# Shaping a nanobody against a bacterial acetaldehyde dehydrogenase

The target was a Pseudomonadota protein annotated as acetaldehyde dehydrogenase, possibly just one domain of it.

Target sequence: MPDRVVFTPSALALTRRLRETFGPLIFHLSGGCCEGSAPMCFRQSDFRVGAQDVRLGMIEGCPFYVGPAQFNYWACCQLTVDVTTDGGDSFSLEAAEGVRFIVRSRLFTDEEVAELEAAGPPPAGPIGPRPTAV

Starting nanobody: QVQLVETGGGLVQAGGSLRLSCATSGFSIRLFLVGWYRQAPGKERELVASIGPYGSTDYADSVKGRFTISRDNAKNTISLEMNSLKPDDTAVYYCNILPGPFRSLDNWGQGTQVTVSS

The predicted pose of the binder on its target:
Amino acid sequence: MPDRVVFTPSALALTRRLRETFGPLIFHLSGGCCEGSAPMCFRQSDFRVGAQDVRLGMIEGCPFYVGPAQFNYWACCQLTVDVTTDGGDSFSLEAAEGVRFIVRSRLFTDEEVAELEAAGPPPAGPIGPRPTAV
Amino acid sequence: QVQLVETGGGLVQAGGSLRLSCATSGFSIRLFLVGWYRQAPGKERELVASIGPYGSTDYADSVKGRFTISRDNAKNTISLEMNSLKPDDTAVYYCNILPGPFRSLDNWGQGTQVTVSS
């Protein structure tokens, strides 16, 4: 089954550095309509995953989410997360290094579509329930 | 190659119903956000309904409660059930994927004419 999201070597290296500095991370793509869209990178402790947010994958143990409305647009595409030096002011953690995560996309092939359909929709909502109070 | 063939249009009295069908070939609709558009003479083409890869729907305000979009991924088809038709619904109806964040669409079918007489 193909991955819905993959990271370039530079994006993986940046993710590892940020995780060393800030602990467990989370990625969220809530906007953007074109190539070059930017996911936000947060500490997991600082971000609340919405019940309808769709988890596209896990990168180095860090979940990557997309908003439910945006999932309708991205479902047909494999996303590649890369890094650009076109930094700016941002609450995303990578801004501290003067860089930005960006997203590129390609359409899945017909074979990949068949595999993804057979696997069903990706999961939604936070990873793992907290223990229920007794 | 990529083809979109709309059928099911016609002349209908106000208050009537029609069901449009779109046969797609040359690509799979399975993971795409797809929809129906319409274009009346002298107006821009507008999206009237969309349906996501896993069944979520959205409708233009002017058609909510009257139109129902559906898809059949196995048949590679998109349908639009139109009820309580009004003269303002008169247009050529087209199906396509939504260009959204991914790309502009260059492939349109010939469309199917819907004419609602008062």

The site spanned two helical stretches of the target, F71–A75 and D110–E117, together with neighbouring strand and loop residues such as R4, C76, C77 and P121. Both chains are numbered sequentially, without an antibody numbering scheme. All structures and binding outcomes were computational estimates, and none was measured.

Each variant was built on and compared with the parent, the best nanobody up to that point.

## Variant 1

L31Y, Y54W and L98R enlarged a residue in each CDR. L31 had nestled among target A75, C76, V113 and L116, Y54 had hydrogen-bonded to target R4 and lain against F71 and P121, and L98 had grazed target Y73. The result was a large predicted loss, with no reliable pose. Crowding at 31 or 54 was one possible cause.

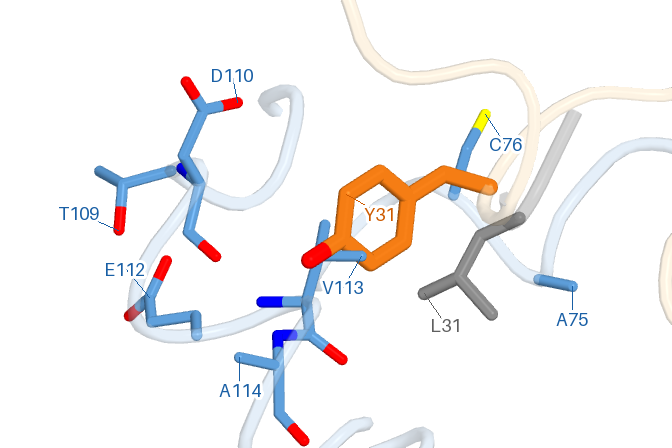
L31Y overlaid on the parent's pose near target A75, C76 and V113, with the old side chain gray, the new one orange and target residues blue. These views use one predicted model apiece and draw its polar contacts as dashes; only those that persist from model to model count as bonds in the text.

## Variant 2

R30A, L31F, Y54L and L98H changed the same positions plus R30, which lay against target V113 and formed a salt bridge with E117. The variant came out behind in the prediction. F31 kept the leucine's contacts and added target E117, but A30 lost the salt bridge and L54 retained only target F71. Losing these polar anchors probably outweighed the extra packing.

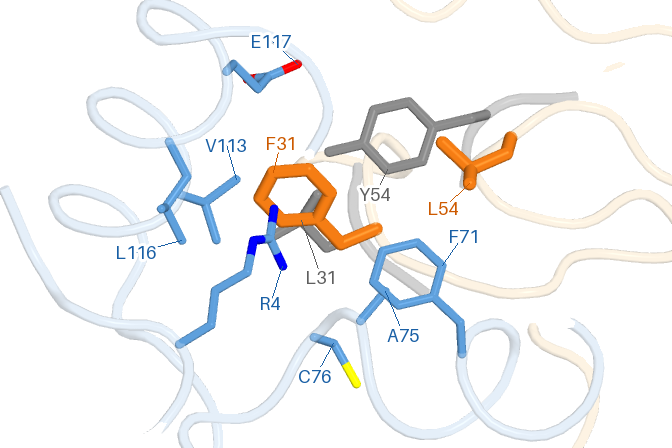
L31F and Y54L with target R4, F71, A75, V113 and E117.

## Variant 3

L33A, V34L, S56G and G100P came next. L33 had rested on target N72 and Y73, S56 had hydrogen-bonded to N72, G100 had brushed target C33 and Y73, and V34 had no steady contact. The set was predicted to impair binding. P100 reached target C77, but A33 lost Y73, G56 lost the hydrogen bond and P101 left target C33, apparently a poor trade.

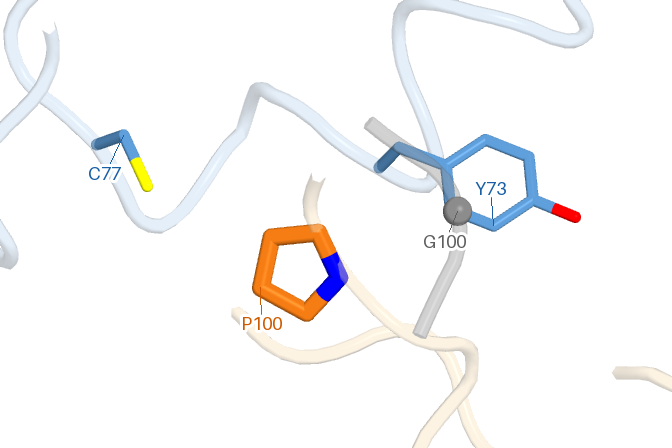
G100P near target Y73 and C77, with the parent overlaid on the variant's pose.

## Variant 4

L33F, Y54L, S56D and F102M replaced three residues facing target R4, F71–Y73 and P121, along with a CDR3 ring lying on target C76 and C77. The calculation strongly disfavored them and gave no dependable pose. Removing the tyrosine may have contributed, though no substitution could be singled out.

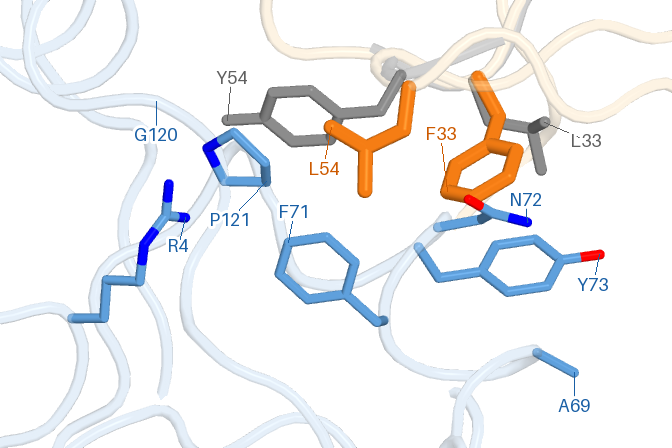
Y54L and L33F overlaid on the parent's pose beside target R4, F71, N72 and Y73.

## Variant 5

S28T, L33F and P53A altered CDR1 and CDR2. S28 had skimmed target D110 and V113, L33 had covered N72 and Y73, and P53 had pressed on N72 and A75. This was a predicted gain, and the variant became the parent. F33 kept the leucine's partners, T28 stayed peripheral, A53 only grazed target A75, and Y54 additionally reached target P122. Perhaps the smaller alanine let its neighbour settle. The earlier loss with L33F evidently depended on its companions.

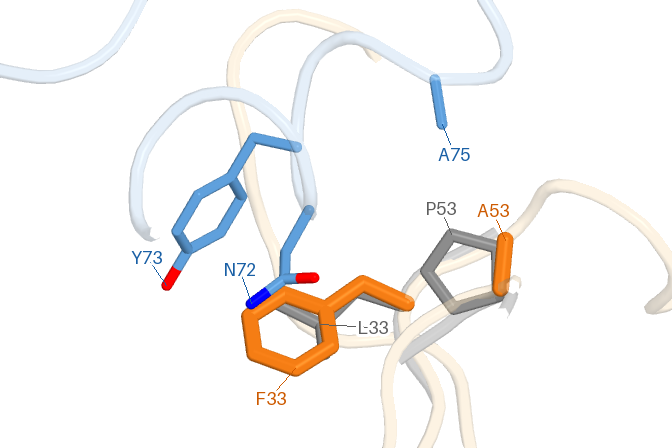
L33F and P53A with target N72, Y73 and A75.

## Variant 6

G52A added a methyl group where the glycine had just brushed target N72, while Y54S removed the ring spanning target R4, F71 and G120–P122. The pair was predicted to be severely deleterious, and no trustworthy pose emerged. Serine was probably too short to bridge those residues, although the alanine may also have interfered.

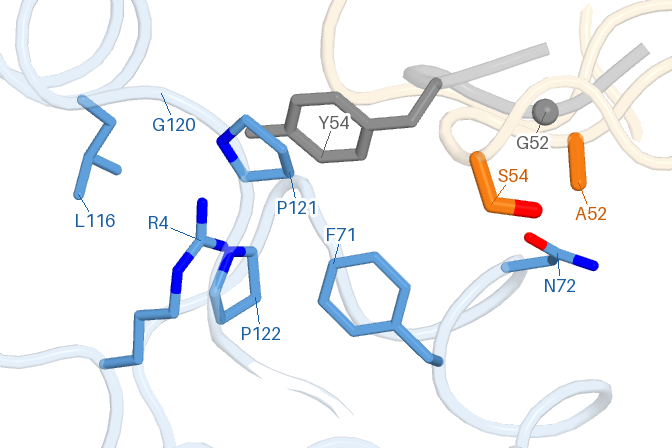
Y54S and G52A with target R4, F71, N72 and P121.

## Variant 7

T28S, F33A and P99N changed the ring on target N72 and Y73 and two residues lightly touching target D110, V113 and Y73. The variant fell far behind in the prediction. A33 lost Y73 and S56 lost its bond to N72, although P101 picked up Y73. As in variant 3, alanine seemed too small for this surface.

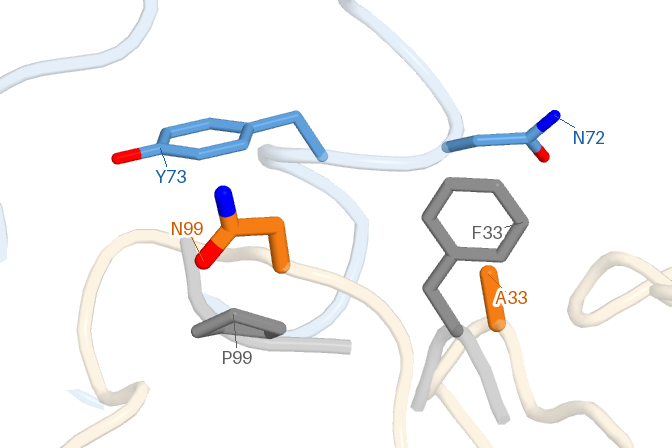
F33A and P99N beside target N72 and Y73.

## Variant 8

F32R, L98I, P99A and S104E were combined. F32 had lain on target C76 and L107, L98 and P99 had grazed target Y73, and S104 had no steady partner. The calculation favored this set, and all four were carried forward.

R32 kept only C76, and I98 and E104 made no steady contact. A99 and P101 now met target Y73, P101 also reached C77, and Y54 bonded to the backbone of target L116. Against that, F33 lost Y73, Y54 lost P122 and S56 lost its bond to N72. Replacing the rigid proline may have let CDR3 sit closer, but these mixed changes gave no clear explanation.

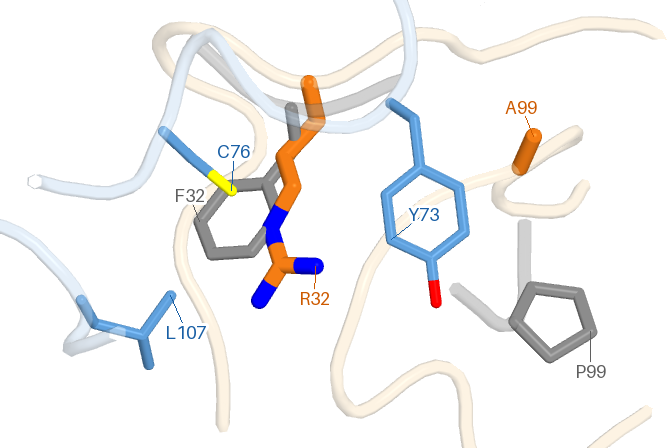
F32R and P99A with target Y73, C76 and L107.

## Variant 9

R32F, A53Y and Y54V restored the ring by target C76, enlarged the residue grazing A75 and shortened the one reaching R4, F71, L116, G120 and P121. A large predicted loss followed, without a credible pose. Valine could supply neither of the tyrosine's hydrogen bonds, and a ring at 53 may have lacked room.

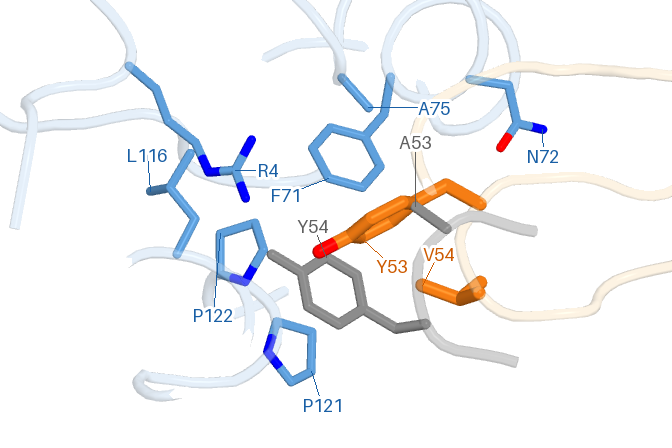
Y54V and A53Y near target R4, F71, A75 and P121.

## Variant 10

F102L and R103P both lay in CDR3, where F102 now rested on target L107 and R103 had no steady contact. They were predicted to improve binding and passed into the parent. L102 settled on target W74 and C77, while P103 stayed clear. F33 regained target Y73 and S56 its bond to N72, though Y54 lost the L116 bond and P101 left C77. The leucine may have fitted better, or the proline may have steadied the loop.

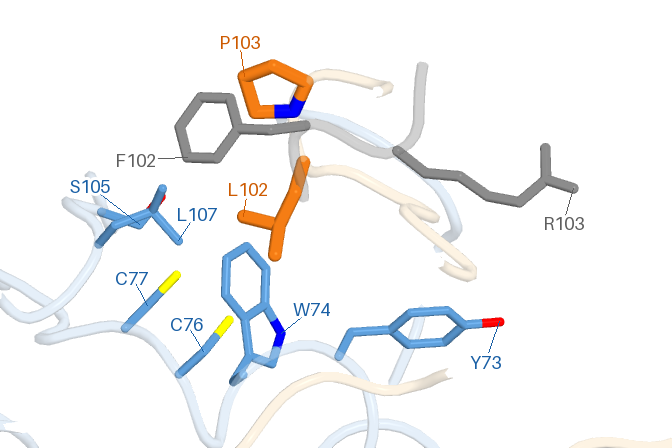
F102L and R103P with target W74, C77 and L107.

## Variant 11

L31F and F33W enlarged the residues on target A75, C76, V113 and L116 and on N72 and Y73, respectively. They were predicted to impair binding sharply. F31 added target E117, and W33 exchanged Y73 for A69. Although A99 and P101 gained contacts, S56 lost its hydrogen bond and L102 left target W74 and C77. The added bulk probably shifted how the other loops sat.

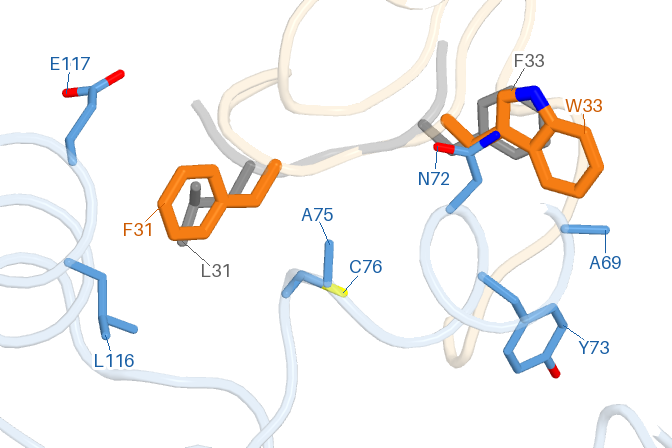
L31F and F33W with target A69, N72, Y73, A75 and E117.

## Variant 12

R30N, R32T, G52F and Y54N affected the salt bridge to target E117, contacts with C76 and N72, and the ring spanning R4, F71 and G120–P122. The variant came out far behind in the prediction and could not be placed reliably. The short asparagines probably failed to reach either charged partner, and F52 may have clashed.

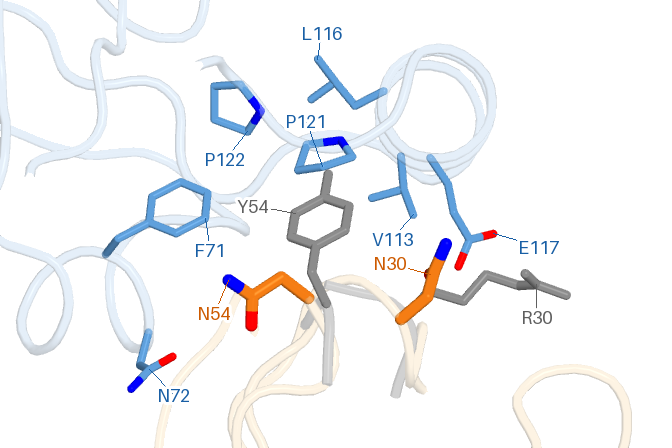
Y54N and R30N overlaid on the parent's pose near target F71, E117 and P121.

## Variant 13

L31R and S56Y replaced the leucine beside target V113 and L116 and the serine bonded to target N72. The predicted loss was large and the pose uncertain. Burying a charge in a nonpolar patch is generally costly, though the bulky Y56 could also have been responsible.

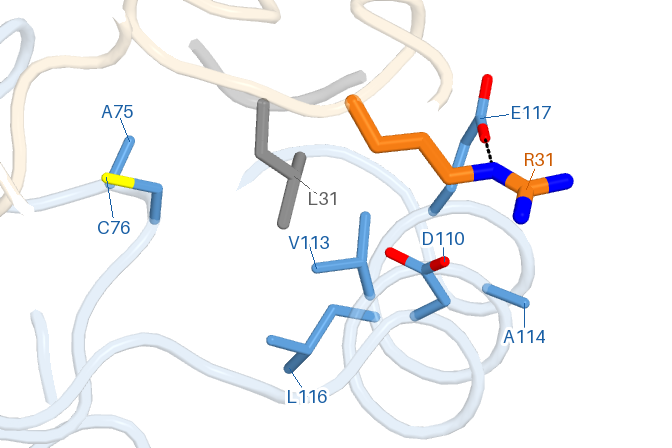
L31R among target A75, C76, V113 and L116.

## Variant 14

L31P, Y54R, I98S and G100N changed the residues on the target's A75/V113 and F71/P121 patches, plus two that skimmed target Y73. The calculation heavily disfavored them, yielding no convincing pose. Proline may have distorted CDR1, and R54 would have brought a like charge toward target R4.

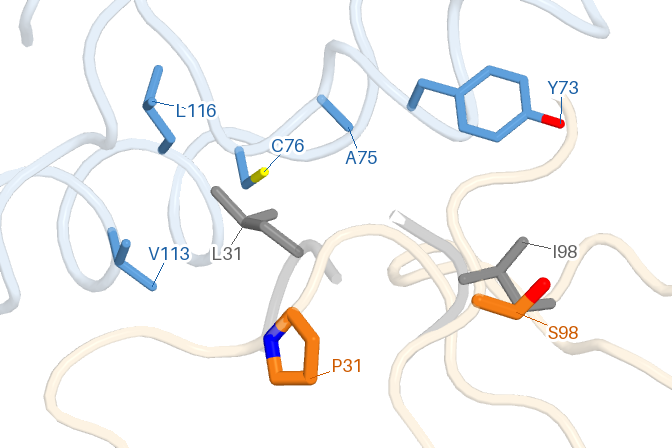
L31P and I98S overlaid on the parent's pose near target Y73, A75 and V113.

## Variant 15

F33L, A53P and P103R restored starting residues, alongside G100S. F33 had covered target N72 and Y73, A53 and G100 had grazed A75 and Y73, respectively, and P103 had no steady partner. The combination was predicted to be strongly deleterious. P53 regained target N72, and Y54 and P101 added contacts, but L33 lost Y73, S56 lost its bond and L102 moved from W74 and C77 to L107. The earlier substitutions may therefore have supported the arrangement of the loops.

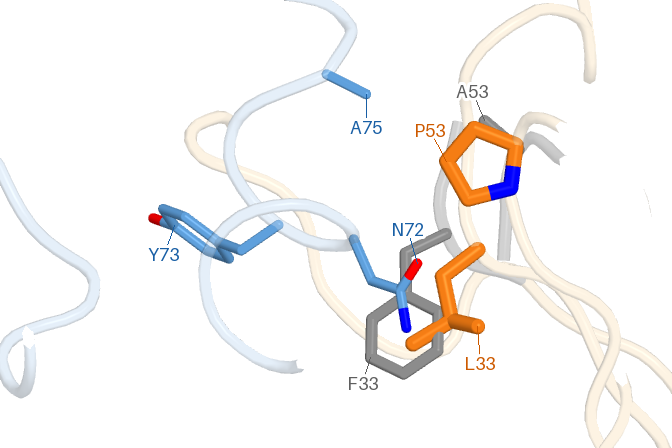
F33L and A53P with target N72, Y73 and A75.

## Variant 16

T28I, Y54F, P101A and L102Y touched all three CDRs. T28 had grazed target D110, Y54 had bonded to R4, P101 had lain on C34, Y73 and W74, and L102 on W74 and C77. The outcome was a predicted loss. I28 packed against target D110, and Y102 hydrogen-bonded to target S105 and the R106 backbone. However, F54 lost R4 and P122, and A101 kept only W74. The new contacts apparently did not compensate.

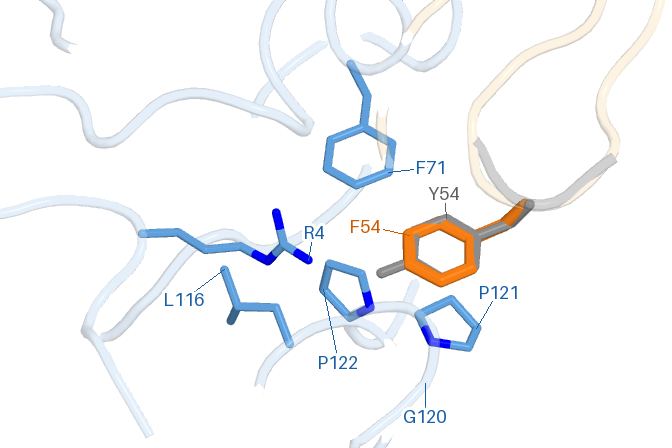
Y54F with target R4, F71, P121 and P122.

## What the predictions favor at this site

Variant 10 was the best overall, far ahead of the start in the prediction and with a confidently modelled interface. It carried S28T, F32R, L33F, P53A, L98I, P99A, F102L, R103P and S104E.

Final nanobody: QVQLVETGGGLVQAGGSLRLSCATSGFTIRLRFVGWYRQAPGKERELVASIGAYGSTDYADSVKGRFTISRDNAKNTISLEMNSLKPDDTAVYYCNIIAGPLPELDNWGQGTQVTVSS

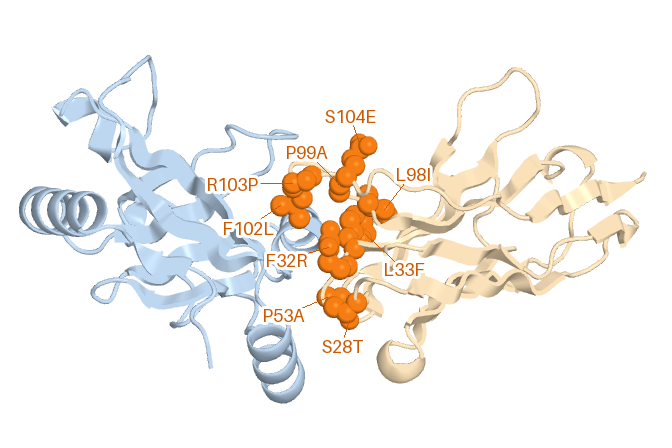
The final complex, with the target pale blue, the nanobody pale orange and side chains differing from the start as orange spheres.

No substitution was tested alone, so individual preferences remained inferences. The predictions favored nanobody L31 in the nonpolar patch of target A75, C76, V113 and L116, and Y54 with its ring on target F71 and G120–P122 and its hydroxyl available to R4. Every variant replacing either fell behind.

They also favored phenylalanine at 33 over target N72 and Y73, a small residue at 53, and compact nonpolar P101 and L102 around target W74. At the rim, nanobody R30 and framework N73 engaged target E117, R32 rested on target C76, and S56 bonded to target N72, although that bond was dispensable in one gain.

The changes to avoid, by these predictions, were rings, charge or proline at 31, alanine or tryptophan at 33, shortening R30, and giving up the tyrosine at 54 for contacts elsewhere.